Client: The target is the DUF4254 domain-containing protein from unclassified Nocardia.

Target sequence: MISLYEYFAATDDATAAAAIQCAAASLGLPAIGMVTSINPALHMAKLESLLRRVDYDRVLDDPRWCAPLISITPGNGPRVVTITESLRDCLAVADSSSLAEAVTLWTHTRWQDAGKFAGREARLADFLDELAGLAREAASSTQQLYCWMSM

Starting minibinder: SKKKLRQRKEAEKLKKIADKAAANGDVKGFEKVYNKMDAMNAEDDYAIYIYEQAKKKLRKLKRAQ

Computed backbone of the complex, before any changes:
């Protein structure tokens, strides 16, 4: 079973929750094209800890770290989770050297599918560039970041 | 892969137990289930999500004690 992920921006949680039932891009929301391998529960706290030089566990304490928007019946159905404002903000101001360092550390950290990323640094770099662009747009427009997950 | 499917099924089972423990205010029971999730070293995306959500929840439960 392959999980899909769509990272997107929305003005508020109610608007973002509409994406549970259809793609955020179809709703006209700023979005990155769907990816198969970047699970926010695994990667966004690590990414934030690297960019902000904060402890991973402290990122988990943020109420907006990977918080599901709607309580759906038990199971592994689709959901939308939040991304922290601090991650949005640090991505919005990150320079290319910081993003390149993050890609390198991503490929060398303990990753559940590390072998799947071993030859894919260019794809990670492209994704992170797109995510930083999305974050800059969201920060300038007072929007939040989210991720839809097929699960 | 069969490994990821087994991990997903186990994560579904463990999530139900953890939810019951949290609903009953059973922090020690919740932590026991979290430790089982941690030991799985999951590669399945759902199992990873459940594990990380459990870690967040356990940290919150311990702060409330």
């Amino acid at each position: 079973m392959i999980s899909l992920y769509e990272y997107f921006a929305a003005t508020d949680d109610a608007t973002a929750a509409a994406a549970i039932q259809c793609a955020a891009a179809s709703l006209g929301l700023p979005a990155i094209g769907m990816v198969t391998s970047i699970n926010p529960a695994l990667h966004m706290a690590k990414l934030e800890s690297l960019l902000r030089r904060v402890d991973y566990d402290r990122v988990l304490d943020d109420p907006r770290w990977c918080a599901p928007l709607i309580s759906i019946t038990p199971g592994n159905g689709p959901r939308v989770v939040t991304i922290t404002e601090s991650l949005r903000d640090c991505l919005a101001v990150a320079d290319s050297s910081s993003l390149a360092e993050a890609v390198t550390l991503w490929t060398h950290t303990r990753w559940q599918d590390a072998g799947k990323f071993a030859g894919r640094e260019a794809r990670l770099a492209d994704f992170l560039d797109e995510l930083a662009g999305l974050a800059r747009e969201a920060a300038s427009s007072t929007q939040q970041l989210y991720c839809w997950m097929s699960m | 892969s069969k490994k990821k499917l087994r991990q997903r099924k186990e994560a579904e089972k463990l999530k139900k137990i953890a939810d019951k423990a949290a609903a009953n205010g059973d922090v020690k029971g919740f932590e026991k289930v979290y430790n089982k999730m941690d030991a799985m070293n999951a590669e399945d995306d759902y199992a990873i999500y459940i594990y990380e959500q459990a870690k967040k929840k356990l940290r919150k439960l311990k702060r409330a004690q």

Everything discussed here, structures and outcomes alike, is a computational prediction of binding and not an assay result.

Client: The first variant is K56T. What does the lysine do before the change?

Consultant: Lys56 sits in the binder's third helix. Its side chain hydrogen-bonds to the backbone of the target's Asp62, Pro63 and Trp65, and it also lies against Trp65. Replacing it is predicted to diminish binding clearly, so the starting design stays the current lead. Thr56 makes only marginal contact with the target's Leu60 and Trp65, and the neighboring Lys55 loses its packing on Leu60. Threonine is shorter and uncharged, so it probably can't reach those backbone sites.

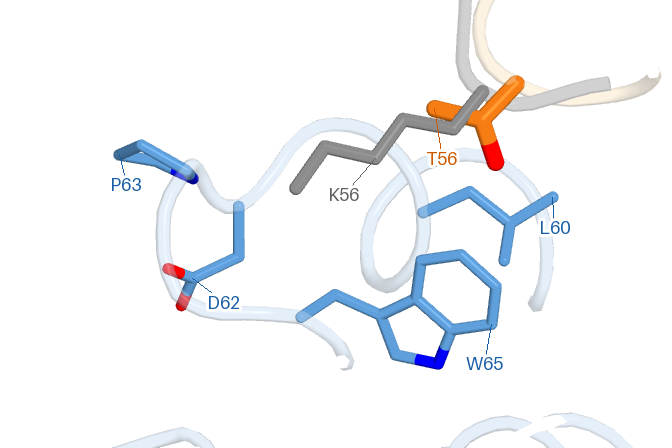
K56T, with the old side chain in gray, the new one in orange and the target's Leu60, Asp62, Pro63 and Trp65 in blue. Only one of the repeated predictions is pictured each time, with dashes for its possible hydrogen bonds; the description keeps to bonds found in a majority of the models.

Client: Next is a pair at the start of the same helix, D45E + Y46G. What do those two residues touch?

Consultant: Asp45 packs on the target's Ser3 and hydrogen-bonds to Tyr5, while its own backbone hydrogen-bonds to Asn39. Tyr46 packs on the target's Gly75, Asn76 and Met151. Together the mutations are predicted to diminish binding severely, and the current lead is unchanged. The model finds no dependable placement for the variant, so its new contacts can't be read. Glycine removes the whole tyrosine side chain and glutamate is longer than aspartate; either could be to blame, and this pair can't say which.

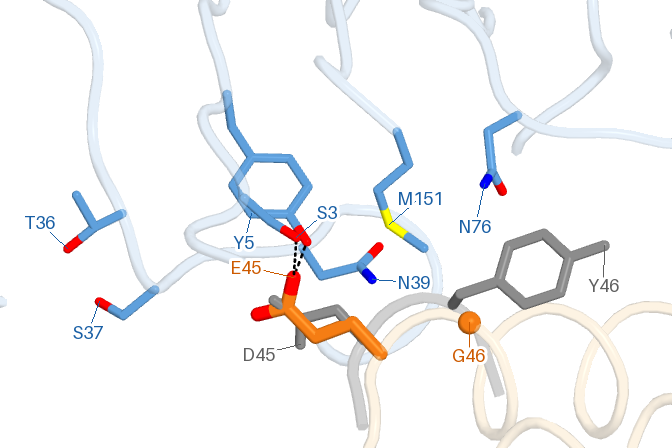
D45E + Y46G, with the target's Ser3, Tyr5, Thr36, Ser37, Asn39, Asn76 and Met151.

Client: Then take position 46 alone, with Y46P. The tyrosine is still the one resting on the target's Gly75, Asn76 and Met151.

Consultant: This single mutation is also predicted to diminish binding by a wide margin, and it is not carried forward. Again the predicted complex is too uncertain to give contacts for the new residue. Proline is smaller than tyrosine and restricts the backbone, which may disturb the helix as well as remove the packing.

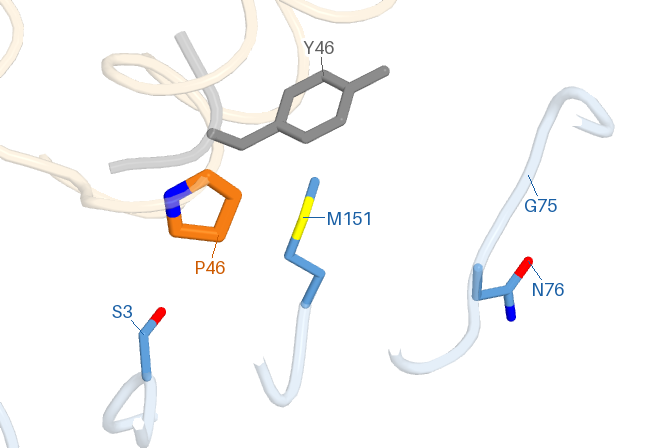
Y46P, with the target's Ser3, Gly75, Asn76 and Met151.

Client: What about the first helix? In R8F, the binder's Arg8 gives up its packing on the target's Met1 and its side-chain hydrogen bond to the backbone of Met151.

Consultant: Binding is predicted to fall sharply, and the arginine stays. No trustworthy arrangement emerges for Phe8. Phenylalanine can pack, but it has neither a positive charge nor a group to hydrogen-bond with Met151's backbone, and that is the likely weakness.

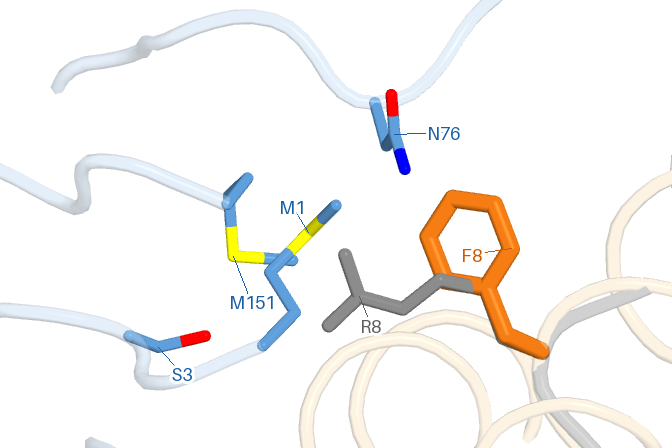
R8F, laid onto the earlier design's pose, with the target's Met1, Ser3, Asn76 and Met151.

Client: Now D45S. It replaces the aspartate that meets the target's Ser3, Tyr5 and Asn39, this time with Tyr46 left alone.

Consultant: D45S is predicted to diminish binding greatly, so the current lead holds. The model can't settle on a pose. Serine is polar but smaller and uncharged, which suggests that polarity alone is not enough here.

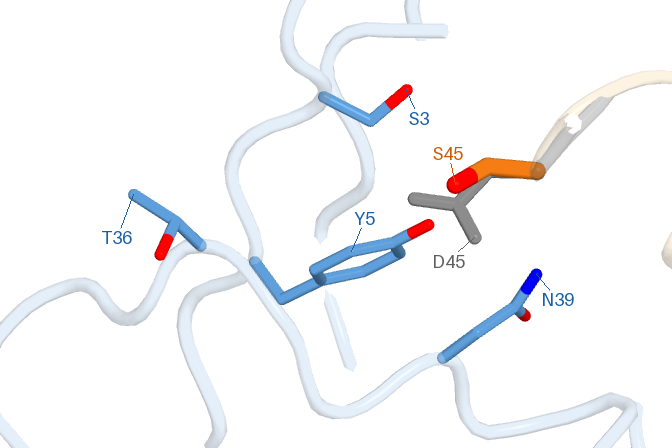
D45S, laid onto the earlier design's pose, with the target's Ser3, Tyr5, Thr36 and Asn39.

Client: The next variant is E12L + D45K. What does Glu12 contribute?

Consultant: Very little: in the first helix, Glu12 only grazes the target's Asn76. Asp45 has the contacts already described with Ser3, Tyr5 and Asn39. The pair is predicted to diminish binding drastically, and neither mutation is kept. Neither new residue has a reliable position. Lysine reverses the charge at position 45, a plausible cause, but E12L came along with it and its share is unknown.

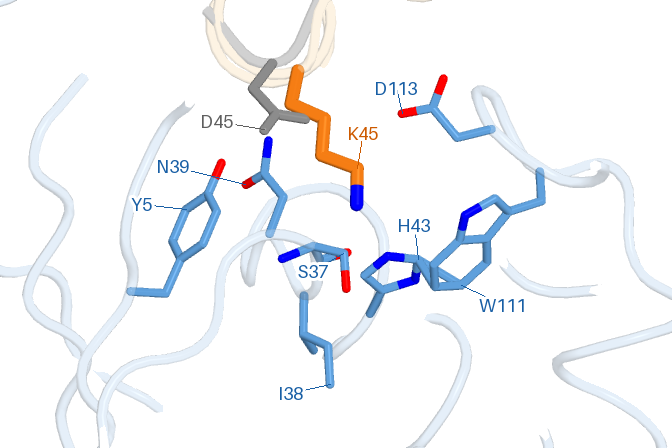
D45K, laid onto the earlier design's pose, with the target's Tyr5, Ser37, Ile38, Asn39, His43, Trp111 and Asp113.

Client: How does V33A + E52H do? Val33, in the second helix, has no steady contact with the target. Glu52, in the third, packs on the target's Ala41 and Trp65 and hydrogen-bonds to Tyr56.

Consultant: Together they are predicted to boost binding clearly, and the variant becomes the current lead. His52 loses the bond to Tyr56 but packs on Leu42 as well as Ala41 and Trp65, while Ala33 still touches nothing steadily. Elsewhere, Arg8 now also packs on the target's Asn76. A side chain without glutamate's negative charge may suit this mostly nonpolar patch better, though the test doesn't separate the two mutations.

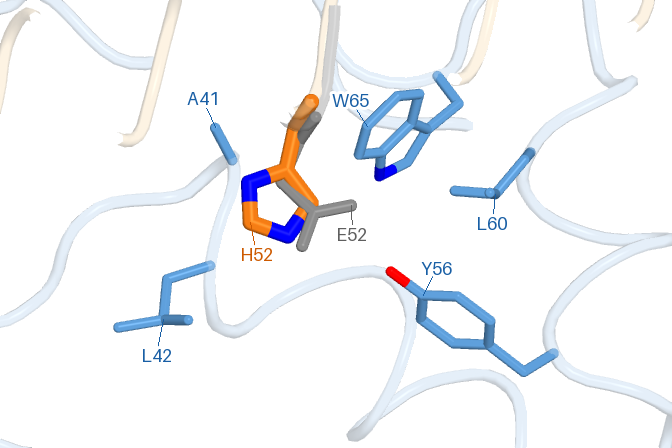
E52H, with the target's Ala41, Leu42, Tyr56, Leu60 and Trp65.

Client: With that lead, D45M comes up. What is Asp45 doing now?

Consultant: Its side chain hydrogen-bonds to the target's Ser3, Tyr5 and Asn39 and packs on Ser3 and Tyr5, and its backbone still bonds to Asn39. Methionine here is predicted to diminish binding heavily, so it is dropped. The prediction offers no clear pose for it. Methionine has no charge and is a poor partner for those polar groups, which probably explains the loss.

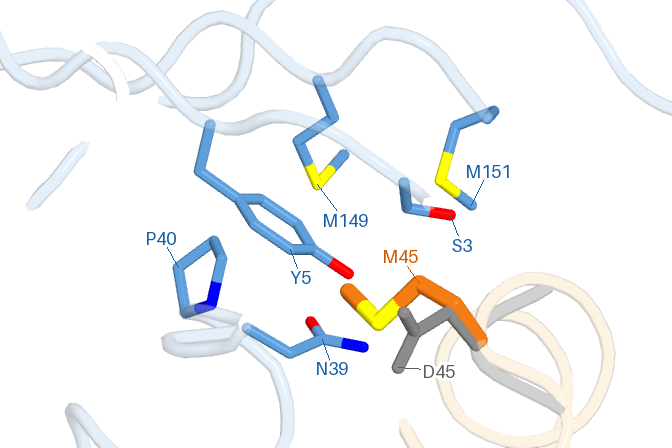
D45M, laid onto the earlier design's pose, with the target's Ser3, Tyr5, Asn39, Pro40, Met149 and Met151.

Client: And R8W? In the current lead, Arg8 packs on the target's Met1 and Asn76.

Consultant: Tryptophan is predicted to cost a great deal of binding, and Arg8 remains. Where Trp8 would sit is unclear. As with phenylalanine, the mutation swaps a flexible, positively charged side chain for a rigid aromatic one, and this part of the target seems not to accept the trade.

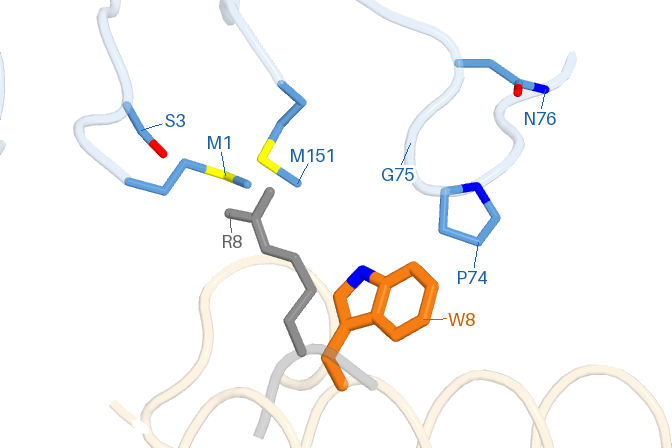
R8W, with the target's Met1, Ser3, Pro74, Gly75, Asn76 and Met151.

Client: Back to position 45 for D45V, which would again remove the polar contacts with the target's Ser3, Tyr5 and Asn39.

Consultant: Once more the prediction is much weaker binding, and the current lead stands. This time the new contacts are visible: the binder shifts to a different pose, in which Val45 packs on the target's Pro40, Ala41 and Met149. A nonpolar side chain can find nonpolar neighbors here, but that apparently doesn't make up for the lost hydrogen bonds.

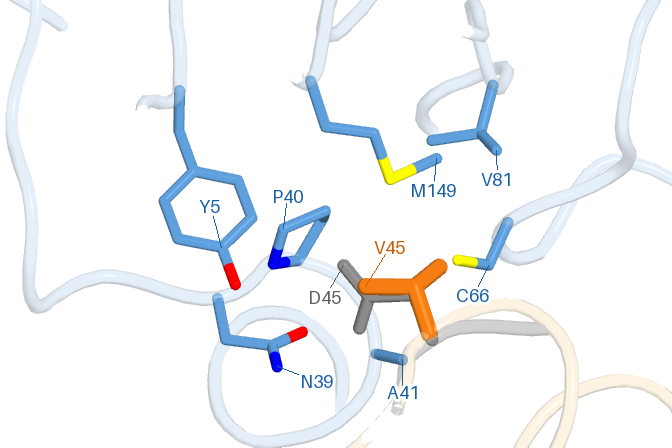
D45V, with the old binder laid onto the new pose and the target's Tyr5, Asn39, Pro40, Ala41, Cys66, Val81 and Met149.

Client: What happens with K3A? Lys3 lies near the start of the first helix and has no steady contact with the target.

Consultant: Predicted binding is about the same, and the mutation is not carried forward. Ala3 has no steady contact either. Arg8 loses its packing on the target's Met1 in this model, without a matching drop in the outcome. Removing a side chain that wasn't touching the target would be expected to matter little.

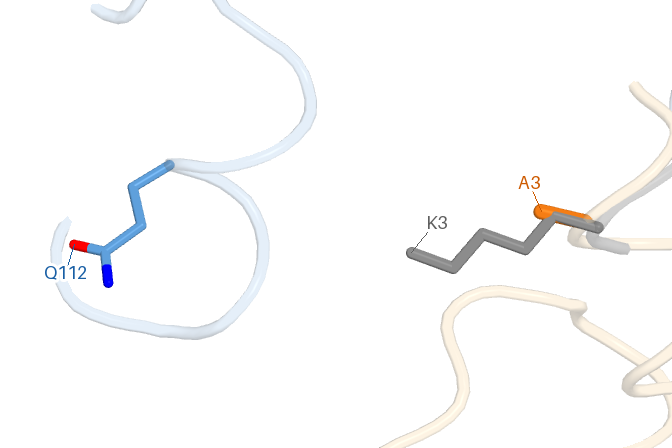
K3A, with the target's Gln112.

Client: Y46E returns to the tyrosine that packs on the target's Gly75, Asn76 and Met151. Does a charged residue work there?

Consultant: It is predicted to boost binding clearly, and Y46E joins the current lead. Glu46 forms a salt bridge with the target's Arg79. There is a price: Arg8 no longer packs on Asn76, nor Tyr49 on Met151. The pairing of opposite charges probably outweighs the lost packing.

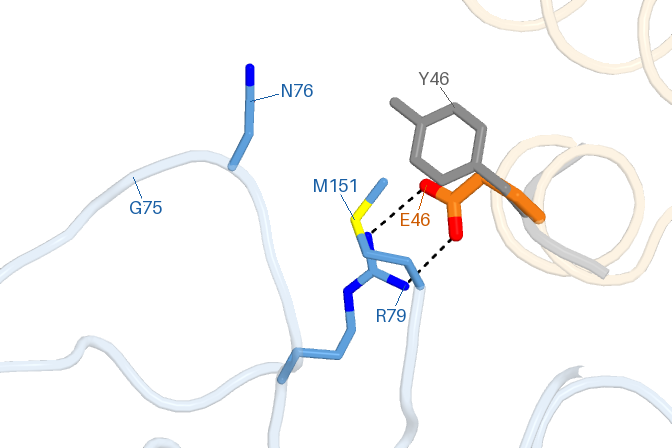
Y46E, with the target's Gly75, Asn76, Arg79 and Met151.

Client: Consider Y49W + R63A. What do these two third-helix residues hold on to?

Consultant: Tyr49 packs on the target's Ala41, Cys66, Arg79, Val81 and Met149. Arg63 packs on the target's Asp61 and forms a salt bridge with it. Changing both is predicted to diminish binding profoundly, so both are rejected. Trp49 keeps Arg79 and Met149 and gains Pro68, but loses the others; Ala63 has no steady contact. The bulkier ring may fit poorly, and the lost charge pair may hurt too, but the two effects can't be told apart.

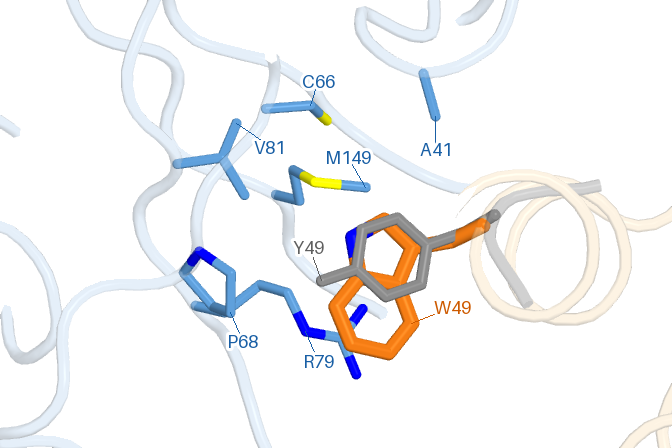
Y49W, with the target's Ala41, Cys66, Pro68, Arg79, Val81 and Met149.

Client: Y49L then changes that tyrosine on its own, with the same contacts at stake.

Consultant: Leucine alone is predicted to diminish binding very strongly, and Tyr49 stays. No contacts can be assigned, since the pose is not reliable. Leucine is nonpolar but smaller and not aromatic, so it likely covers less of this surface.

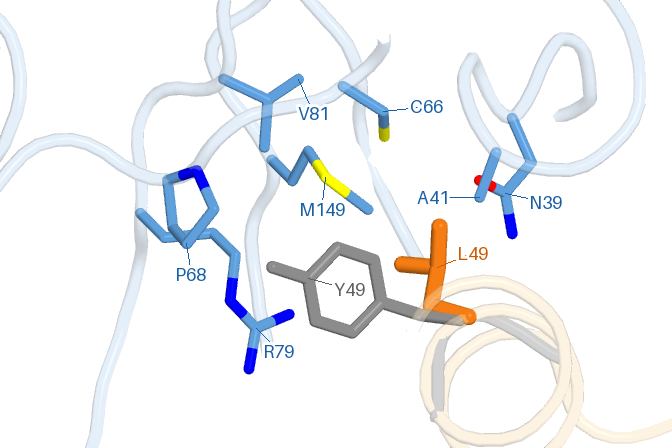
Y49L, laid onto the earlier design's pose, with the target's Asn39, Ala41, Cys66, Pro68, Arg79, Val81 and Met149.

Client: What of A42T, in the loop before the third helix? Ala42 makes only a passing contact with the target's Gln112.

Consultant: No real change in binding is predicted, and the current lead keeps its alanine. Thr42 has no steady contact with the target. With so little touching before or after, a flat result is unsurprising.

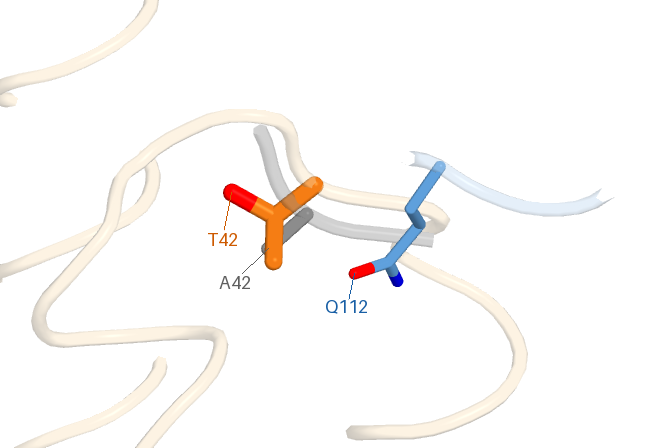
A42T, with the target's Gln112.

Client: Q7E puts a negative charge on the first helix, at a residue with no steady contact with the target. Does the charge matter?

Consultant: Apparently not: predicted binding is essentially level, and the mutation is not adopted. Glu7 doesn't reach the target steadily either, which probably explains the indifference.

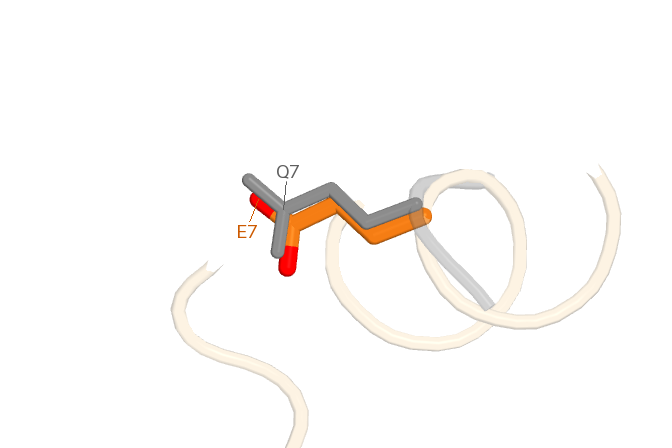
Q7E, with no target residue close enough to be drawn.

Client: Next is L5N + H52D. Leu5 packs on the target's Met1, and His52 now packs on Ala41.

Consultant: The pair is predicted to diminish binding enormously, and neither mutation is kept. The model gives no confident placement for either residue. Both replacements are more polar or more charged than suits nonpolar neighbors, but the test doesn't show which one does the damage.

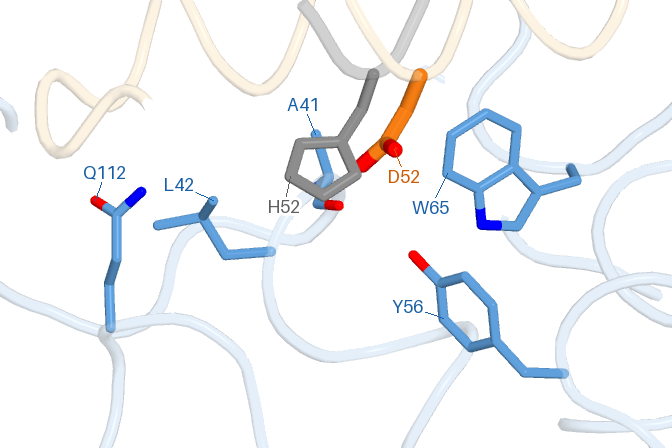
H52D, with the target's Ala41, Leu42, Tyr56, Trp65 and Gln112.

Client: R8E reverses the charge at Arg8, which currently packs on the target's Met1 and Met151. How does it fare?

Consultant: It is predicted to diminish binding clearly, though less severely than the aromatic replacements, and the arginine is retained. Glu8 has no steady contact with the target. Glutamate is shorter and negatively charged, so it may simply fail to replace arginine's reach. The contacts don't explain why it does less harm than phenylalanine or tryptophan.

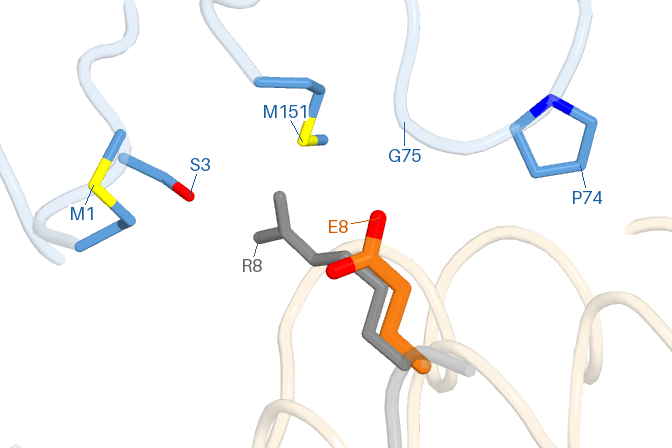
R8E, with the target's Met1, Ser3, Pro74, Gly75 and Met151.

Client: And H52M, with the histidine packing on the target's Ala41?

Consultant: Methionine is predicted to boost binding clearly, and this variant becomes the current lead. Met52 packs on Ala41, Leu60 and Trp65. It is flexible and nonpolar, which probably suits these neighbors better than histidine does.

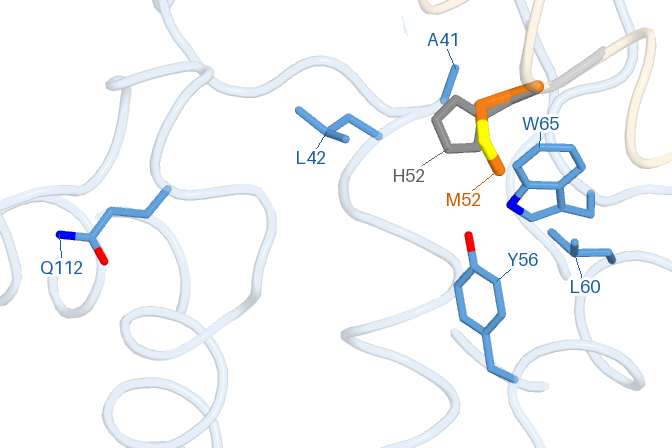
H52M, with the target's Ala41, Leu42, Tyr56, Leu60, Trp65 and Gln112.

Client: Which design finishes best overall?

Consultant: That last variant does. Relative to the start it carries V33A + Y46E + E52M, and it is predicted to bind far better.

Final sequence: SKKKLRQRKEAEKLKKIADKAAANGDVKGFEKAYNKMDAMNAEDDEAIYIYMQAKKKLRKLKRAQ

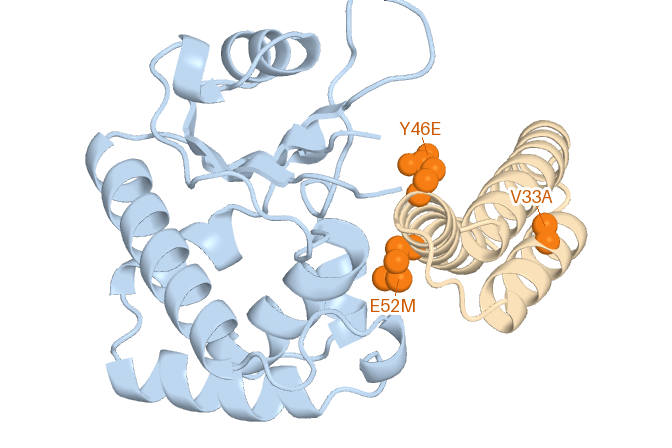
The whole final complex, with the target in pale blue, the binder in pale orange and the side chains that differ from the start as orange spheres.

Client: So what does this target want from a binder?

Consultant: The predictions favor a third helix that carries most of the interface, with the first helix helping through Arg8. At position 45 they favor aspartate, facing the target's Ser3, Tyr5 and Asn39. Serine, methionine and valine each fail there alone; glutamate and lysine fail too, but only alongside other mutations.

Position 46 favors glutamate, which can pair with the target's Arg79. Proline is one to avoid, and glycine is suspect, though it was tried only with D45E. Position 49 favors tyrosine against the target's Ala41, Cys66, Arg79, Val81 and Met149. Leucine is predicted to be a poor substitute, and tryptophan looks poor in a pair.

Position 52 favors a flexible nonpolar side chain, with methionine ahead of histidine. Aspartate is doubtful, since it was tested only with L5N. Position 56 favors lysine, long enough to reach the backbone near the target's Trp65; threonine falls short. Position 8 favors arginine over aromatic or negatively charged residues.

Arg59 and Arg63 form salt bridges with acidic residues of the target, Arg59 with Asp57 and Asp61, and Arg63 with Asp61. Keeping them positive seems prudent, but Arg59 was never changed and Arg63 only together with Tyr49. Ile48, Gln53 and Lys55 also touch the target and remain untested.

Positions 3, 7 and 42 have little or no contact with the target, and the single changes tried there make little predicted difference. Position 33 doesn't touch it either, but V33A was tested only with E52H, so its own effect is unknown.